Nanobody design against a phage tail protein

The target is a phage tail protein from Enterobacteriaceae, possibly a single domain of it: MDNYPIGSPIPWPSTTPPPGYFLMAGQRFSCGSYPQLARAYPGCVLPDLRGVFIRGLDNGRGLDPGRSVLSYQGDQSNMTASTGGDLKGHHHGMTYYYPGPQEVRPKNVAFNYIVRAG

The starting binder is a nanobody, numbered sequentially along its chain: QVQLQESGGGLVQAGGSLRLSCAASGSINSILVVDWDRQAPGKQRELVATINSGDDTKYADSVKGRFTISRDNAKNTVYLQMNSLKPEDTAVYYCNALIELSPDRQGLYWGQGTQVTVSS

Predicted starting complex, target first:
């Protein structure tokens, strides 16, 4: 028996999955052909994991409340300016935040996510 | 050999329309997901629209209500209908696709892009 449950996202270091694995890119799959995968994803649509991080579901801890499993969360970023920005945007003894031009992200290495189909 | 070919780009006046096509050729079982991305000079590439084989679609906020993605499985082709075009829609438009080669084998493919220019 494979130690990896069918339906678990698996980091994969190339764009070609091994046989029996699907890239997780938002596609439909046949529920009838892949009944175990359908138990994990009952709508028979894989989540699109391209370009996103997986985050632990909050489960009442209070760090990311109101989330459902598999829900999407867009990026959120702030820029700080001290004295700050241009002459019209001067920080007058306080730091202020405004939306950044790009998402804030940790240093990372990109893998694809694949899933065992059956 | 699977190839994606974009077509339908060109020069159009603001308020006009274009329809982009992304045709897949070669030995394929089906097209599972198609994205249209775009990149303007000096800007990041952004997702414009996506469609899967179940006709589930998503759009960038900047194009909702103006652009429509659709597919024609008989022709292995995905379309992006672009209406009410604005100068800020000027970009190179790329299709990329997750393609099923056989029941247990998939691959990612991308086209070379088609230029869309919207004059004011």
């Amino acid at each position: 028996m494979d130690n990896y449950p069918i339906g678990s996202p698996i980091p994969w270091p190339s764009t070609t999955p091994p046989p029996g694995y699907f890239l997780m890119a938002g596609q439909r799959f046949s529920c009838g052909s892949y009944p175990q995968l359908a138990r994990a994803y009952p709508g028979c649509v894989l989540p699109d994991l391209r370009g996103v991080f997986i985050r632990g579901l909050d489960n009442g801890r209070g760090l990311d409340p109101g989330r459902s499993v598999l829900s999407y969360q867009g990026d959120q970023s702030n820029m700080t300016a001290s004295t700050g920005g241009d002459l019209k945007g001067h920080h007058h003894g306080m730091t202020y935040y405004y939306p950044g031009p790009q998402e804030v992200r940790p240093k990372n290495v990109a893998f694809n996510y694949i899933v065992r189909a059956g | 050999q699977v190839q994606l070919q974009e077509s339908g780009g060109g020069l159009v006046q603001a308020g006009g329309s274009l329809r982009l096509s992304c045709a897949a050729s070669g030995s394929i079982n089906s097209i599972l997901v198609v994205d249209w991305d775009r990149q303007a000079p000096g800007k990041q590439r952004e997702l414009v629209a996506t469609i899967n084989s179940g006709d589930d679609t998503k759009y960038a906020d900047s194009v909702k209500g103006r652009f429509t993605i659709s597919r024609d499985n008989a022709k292995n082709t995905v379309y992006l209908q672009m209406n009410s075009l604005k100068p800020e829609d000027t970009a190179v438009y790329y299709c990329n696709a997750l393609i099923e080669l056989s029941p247990d084998r998939q691959g990612l493919y991308w086209g070379q892009g088609t230029q869309v220019t919207v004059s004011s």

Every structure and binding outcome here comes from computation, not measurement.

1. What does Leu108Tyr do in the binder's CDR3? Prediction: It underperforms in silico against the starting design, which remains the reference (the best design so far). Leu108 rests against target Thr15 and Leu23, whereas the tyrosine variant cannot be placed reliably. A large polar ring may fit this spot less well than leucine.

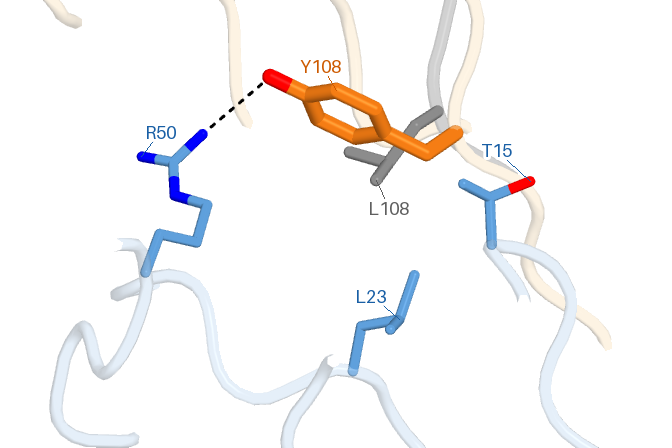
Leu108Tyr beside target Thr15, Leu23 and Arg50, with the old side chain gray, the new one orange and target residues blue. In every panel, a dashed line is a polar contact in that particular model; only those that persist from model to model count as bonds in the text.

2. How does Asn96Phe, at the base of CDR3, fare? Prediction: The edit is predicted to destabilize the complex and is dropped. Asn96 has no consistent contact with the target, and phenylalanine leaves the binding mode uncertain, so contacts do not explain the loss.

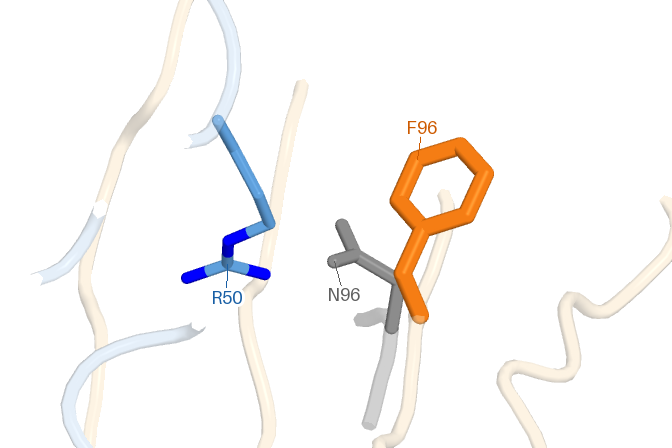
Asn96Phe with target Arg50.

3. What follows from Gly54Asp/Pro103Ala? Prediction: The pair underperforms badly in silico and is discarded. In the reference, CDR2's Gly54 only grazes target Arg28, while the backbone of CDR3's Pro103 hydrogen-bonds to target Tyr34. The variant has no dependable placement. Losing proline's rigidity could loosen the loop, but this trial cannot separate the edits.

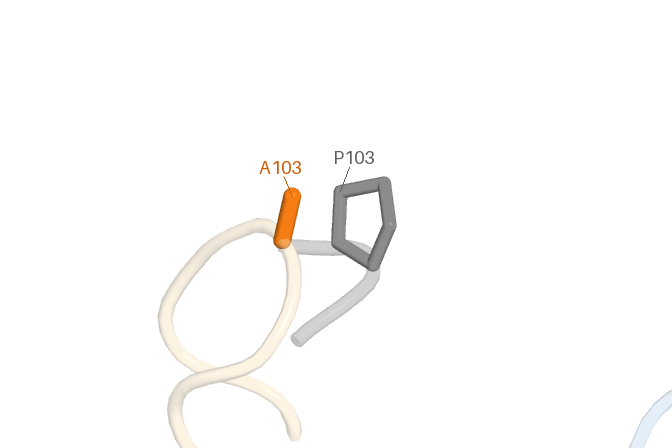
Pro103Ala, with no target residue near enough to be drawn.

4. What about Leu98Ile/Asp104Thr, both in CDR3? Prediction: Together they are predicted to destabilize the complex severely, so the reference stays. Leu98 lies against target Leu23 and Gln27, and Asp104 sits on target Gly20, joined by a hydrogen bond between their backbones. No clear binding mode emerges for the variant. Both replacements branch close to the backbone, which might distort the loop.

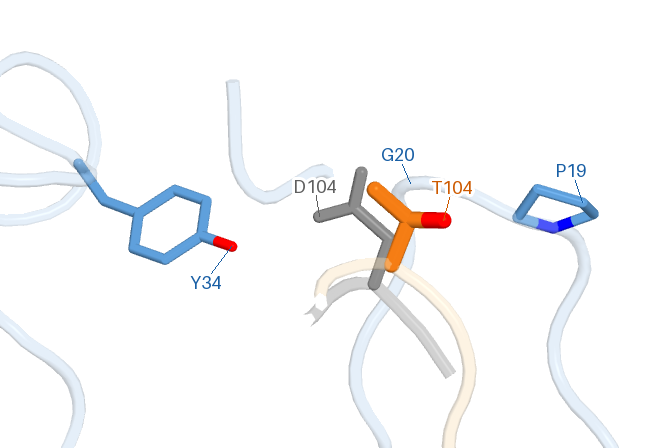
Asp104Thr near target Pro19, Gly20 and Tyr34.

5. How does Asn52Asp/Leu108Val compare? Prediction: It strongly underperforms the reference in silico and is set aside. CDR2's Asn52 hydrogen-bonds to the backbone of target Gly26, and Leu108 covers target Thr15 and Leu23. Aspartate lacks asparagine's hydrogen-bond donor and valine has less reach than leucine. Either could be why the variant's placement is unresolved.

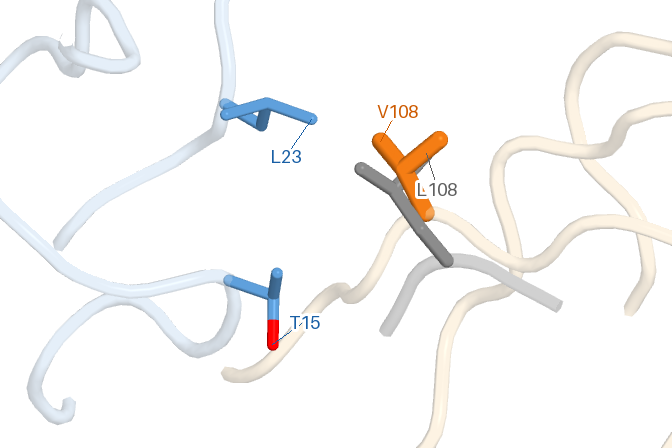
Leu108Val beside target Thr15 and Leu23.

6. What is the effect of Asp35Ser in CDR1? Prediction: The design performs about the same in silico, and Asp35 stays. Its salt bridge with target Arg50 becomes a hydrogen bond from serine. Binder Asn96 also gains a hydrogen bond to Arg50, while binder Gln106 loses its bond to target Gln27. Neutral polar partners appear able to stand in for the charge here.

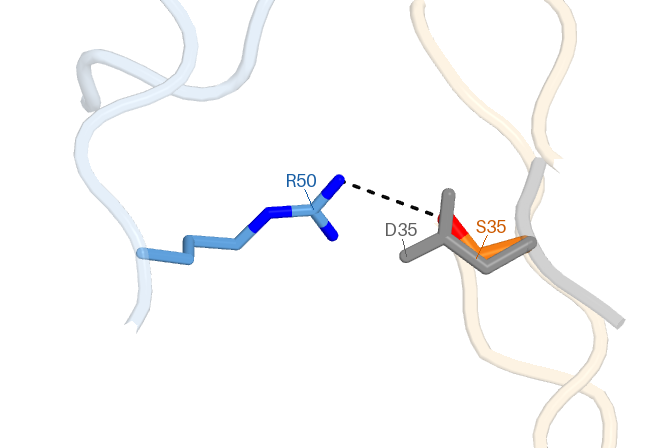
Asp35Ser with target Arg50.

7. What happens with Asn52Ala/Pro103Arg? Prediction: A large destabilization of the complex is predicted, and neither edit is kept. Alanine cannot reproduce the side-chain hydrogen bond from Asn52 to target Gly26. Arginine replaces the rigid proline whose backbone bonds to target Tyr34. The variant cannot be positioned with confidence, and each edit's share is unknown.

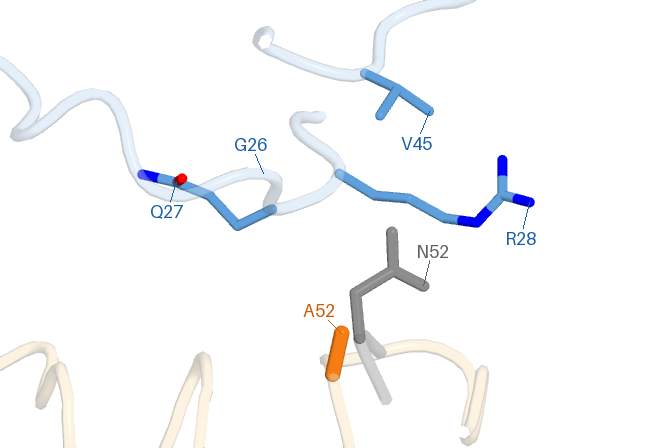
Asn52Ala near target Gly26, Gln27, Arg28 and Val45.

8. What does Gly107Tyr do in CDR3? Prediction: It outperforms the starting design in silico and becomes the reference. Gly107 has no lasting contact with the target, but tyrosine lies against Thr16 in a target loop. Elsewhere, binder Leu98 leaves target Leu23, and binder Asp104 and Gln106 lose their hydrogen bonds to the backbones of target Gly20 and Leu23, respectively. The newly covered surface seems to outweigh these losses.

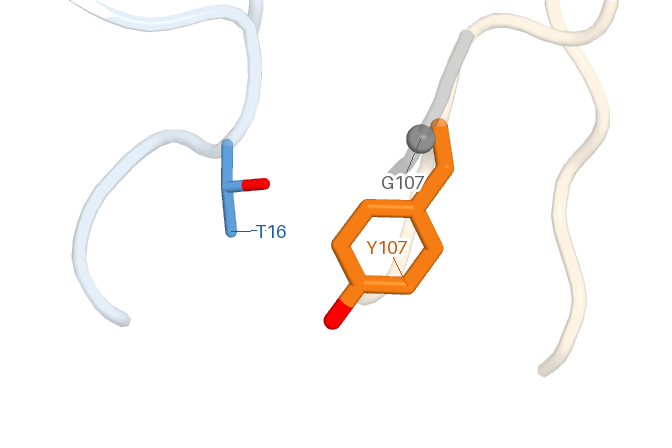
Gly107Tyr with target Thr16.

9. How does Leu108Glu fare next to that tyrosine? Prediction: It is predicted to destabilize the complex, so leucine is retained. Glutamate keeps the contact with target Leu23 and adds a salt bridge to target Arg50. The bridge may not repay the cost of stripping water from a charged group beside a hydrophobic residue.

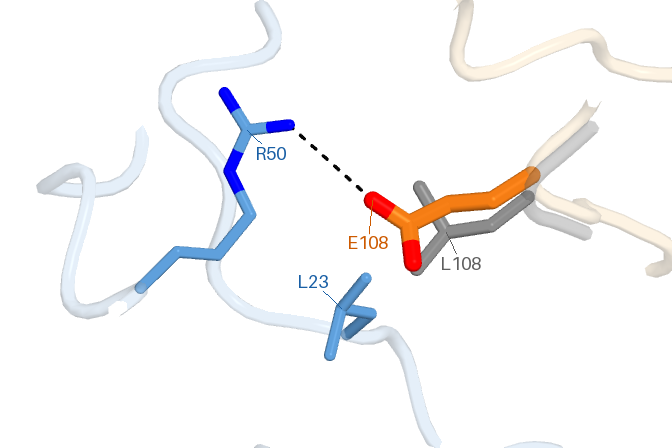
Leu108Glu with target Leu23 and Arg50.

10. What comes of Tyr107Met? Prediction: The variant is roughly level with the reference in silico, and tyrosine stays. Methionine only brushes target Thr16, where the ring makes fuller contact. That contact alone therefore may not explain the benefit of replacing glycine. A larger residue might also help by restricting the loop's flexibility.

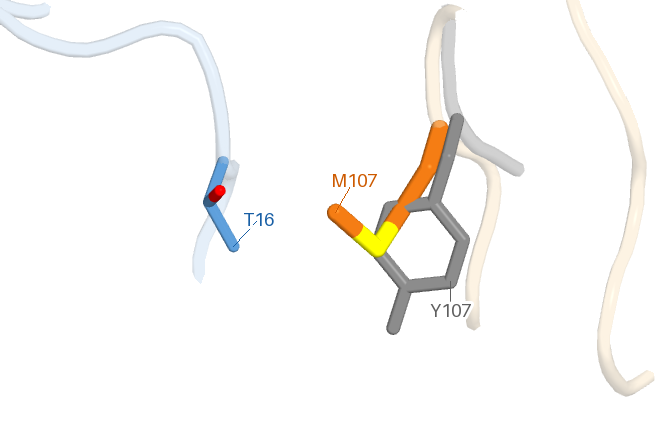
Tyr107Met with target Thr16.

11. What about Leu32Phe/Gly54Gln, in CDR1 and CDR2? Prediction: The pair is predicted to destabilize the complex greatly and is not carried forward. Leu32 leans on target Gln27, and Gly54 sits just within reach of target Arg28. With both enlarged, no reliable arrangement is found. Crowding along this target loop is plausible, though neither edit is isolated.

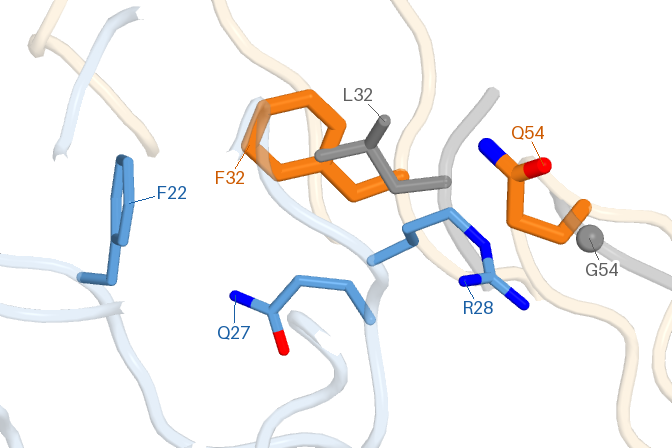
Leu32Phe/Gly54Gln near target Phe22, Gln27 and Arg28.

12. How does Asn52Tyr/Lys58Val in CDR2 compare? Prediction: This pair outperforms the reference in silico and takes its place. Asn52's hydrogen bond to the backbone of target Gly26 gives way to a tyrosine that covers target Gly26 and Asp48 and hydrogen-bonds to Asp48. Binder Ser53 now lies against target Arg28 and bonds to its backbone, while binder Asp56 loses its salt bridge to that arginine. The backbone of binder Asp104 gains a hydrogen bond to target Tyr34. Position 58 has no steady contact before or after, making tyrosine the likelier contributor, although the edits are not tested separately.

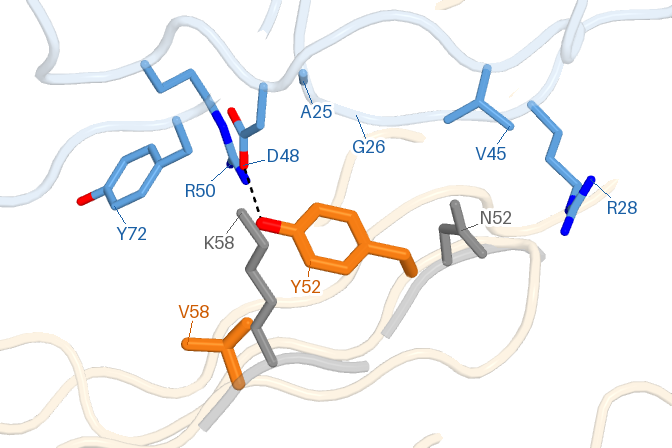
Asn52Tyr/Lys58Val with target residues including Gly26, Arg28, Asp48 and Arg50.

13. What follows from Leu32Pro/Leu108Ile? Prediction: The design underperforms by a wide margin in silico, and both leucines stay. Proline still meets target Gln27, but isoleucine keeps only Leu23 of the target's Thr15 and Leu23 patch. Binder Val33 gains contact with target Ala25, while binder Asp104 no longer rests on target Tyr34. A stiffened CDR1, altered branching at 108, or both could be responsible.

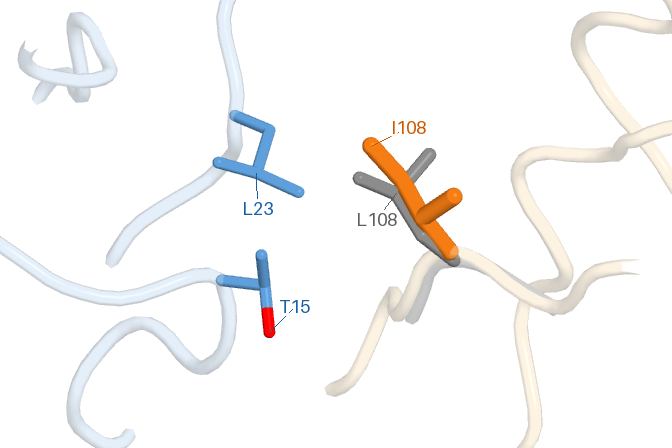
Leu108Ile beside target Thr15 and Leu23.

14. What does Asp104Ser/Tyr107Gly do to the design? Prediction: It is predicted to destabilize the complex sharply and is dropped. Asp104 lies against target Tyr34 and hydrogen-bonds to it through side chain and backbone, whereas serine makes a backbone bond to target Gly20. Glycine gives up tyrosine's hold on target Thr16 and Pro17 and only skims Thr15. New contacts from binder Val33 to target Ala25, and from binder Gln106 to the backbone of target Leu23, apparently cannot compensate. Reversing trial 8 probably accounts for part of the loss.

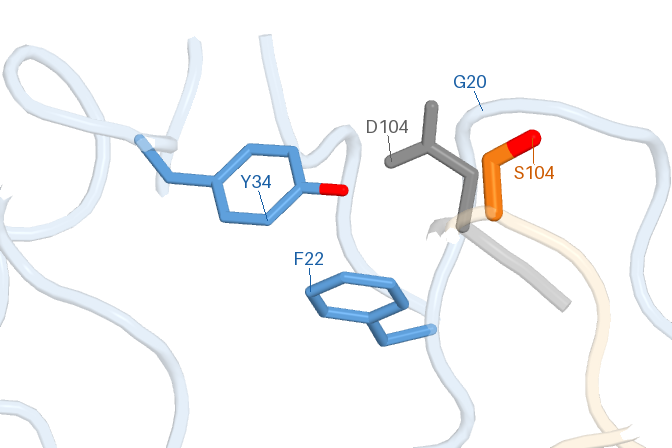
Asp104Ser near target Gly20, Phe22 and Tyr34.

15. What happens with Leu98Lys/Asp104Gly? Prediction: In silico it underperforms heavily, leaving the reference unchanged. Lysine brings a charge to the spot where Leu98 meets target Gln27, and glycine removes the side chain that engages target Tyr34. The variant settles into no trustworthy orientation, and either change could be the cause.

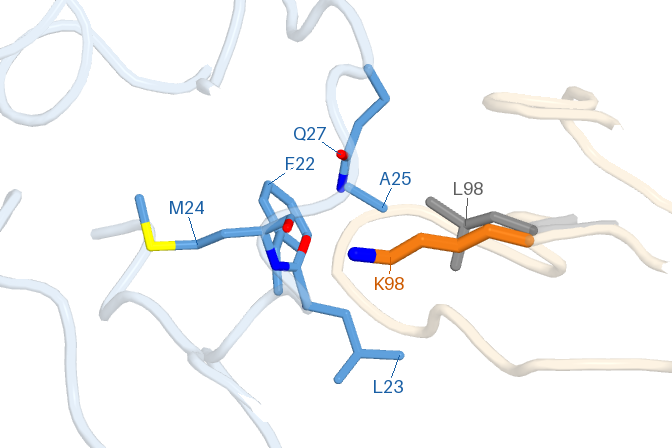
Leu98Lys, overlaid on the reference's pose, near target Phe22, Leu23, Met24, Ala25 and Gln27.

16. What is the effect of Ser53Asn in CDR2? Prediction: The edit is predicted to stabilize the complex and joins the reference. Like serine, asparagine rests on target Arg28 and hydrogen-bonds to its backbone, but it also reaches target Gln27. The longer polar side chain likely helps by covering more of the loop while preserving the bond.

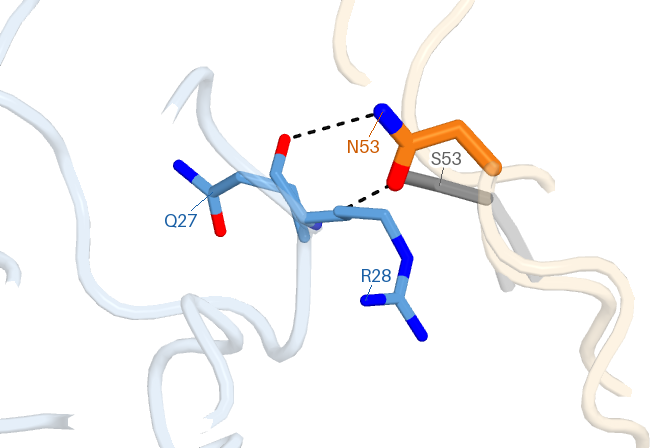
Ser53Asn with target Gln27 and Arg28.

17. How does Gly54Asp fare alone? Prediction: The complex is predicted to be about as stable as before, and glycine stays. Aspartate makes fuller contact with target Arg28 but forms no salt bridge, despite the opposite charges. This tolerance points toward Pro103Ala as the problem in trial 3, although the surrounding design now differs.

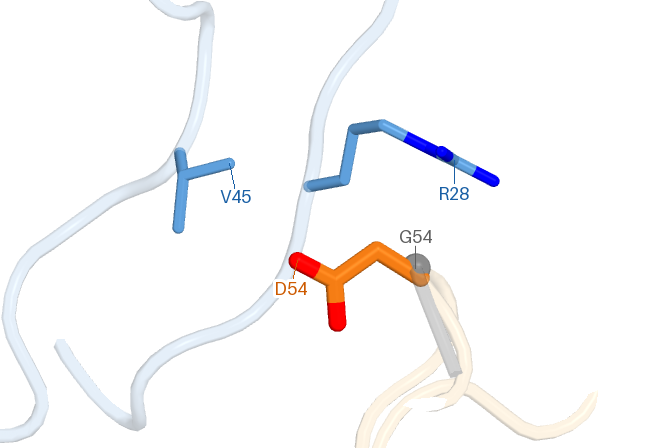
Gly54Asp near target Arg28 and Val45.

18. What about Tyr52Phe/Tyr107Phe, which removes a hydroxyl from each ring? Prediction: It greatly underperforms in silico, so both tyrosines remain. Phe52 stays on target Gly26 but loses the contact and hydrogen bond with target Asp48. Phe107 keeps target Thr16 but loses Pro17, and the binder shifts on the target. Since position 107 tolerates methionine, the missing bond to Asp48 is the stronger suspect, though it is not isolated.

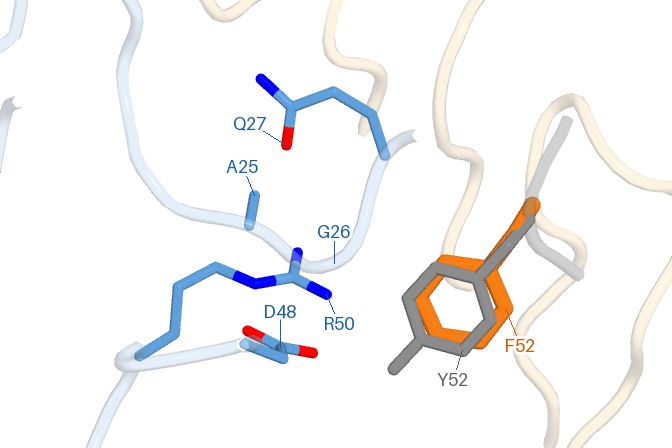
Tyr52Phe near target Ala25, Gly26, Gln27, Asp48 and Arg50.

19. What does Leu98Gly do? Prediction: A major destabilization of the complex is predicted, and the reference stands. Glycine removes the side chain that presses against target Gln27, and the binding mode becomes uncertain. Leucine probably both fills space at the interface and supports the shape of CDR3.

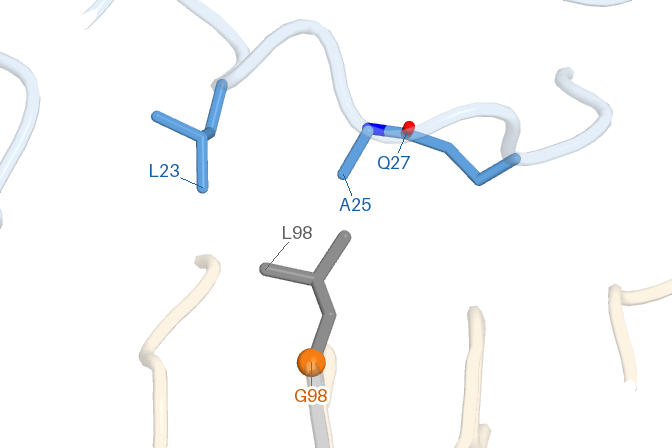
Leu98Gly, overlaid on the reference's pose, near target Leu23, Ala25 and Gln27.

The best design overall carries Asn52Tyr/Ser53Asn/Lys58Val/Gly107Tyr, far outperforms the start in silico, and has a confidently predicted interface: QVQLQESGGGLVQAGGSLRLSCAASGSINSILVVDWDRQAPGKQRELVATIYNGDDTVYADSVKGRFTISRDNAKNTVYLQMNSLKPEDTAVYYCNALIELSPDRQYLYWGQGTQVTVSS

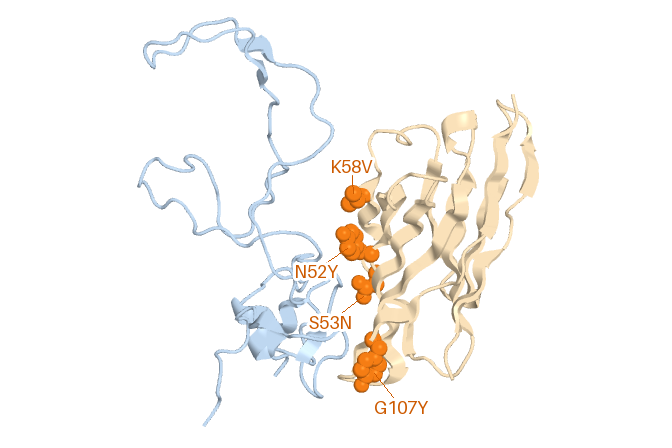
The whole final complex, with the target pale blue, the binder pale orange and side chains that differ from the start shown as orange spheres.

What does this target want from a binder? In CDR2, the predictions favor tyrosine at 52, with its ring on target Gly26 and its hydroxyl bonded to Asp48, and asparagine at 53 along target Gln27 and Arg28. Binder Leu32, Val33 and especially Leu98 supply nonpolar contact around target Gln27. Position 35 suits a polar partner for target Arg50, either aspartate or serine.

In CDR3, the predictions favor a sizeable residue at 107, where tyrosine covers target Thr16 and Pro17 and methionine does about as well. Leucine is preferred at 108, over target Thr15 and Leu23, with framework Trp110 also on Thr15. Binder Asp104 engages target Tyr34, and binder Gln106 meets target Phe22 and Gln27.

The predictions argue against glycine at 98 or 107, phenylalanine at 96, tyrosine or glutamate at 108, and removing both tyrosine hydroxyls together. Replacements of Leu32, Pro103 and Asp104 also fare poorly, but only in paired edits, so that caution is less certain. Placing an acid near a target arginine brings no predicted gain at either 54 or 108.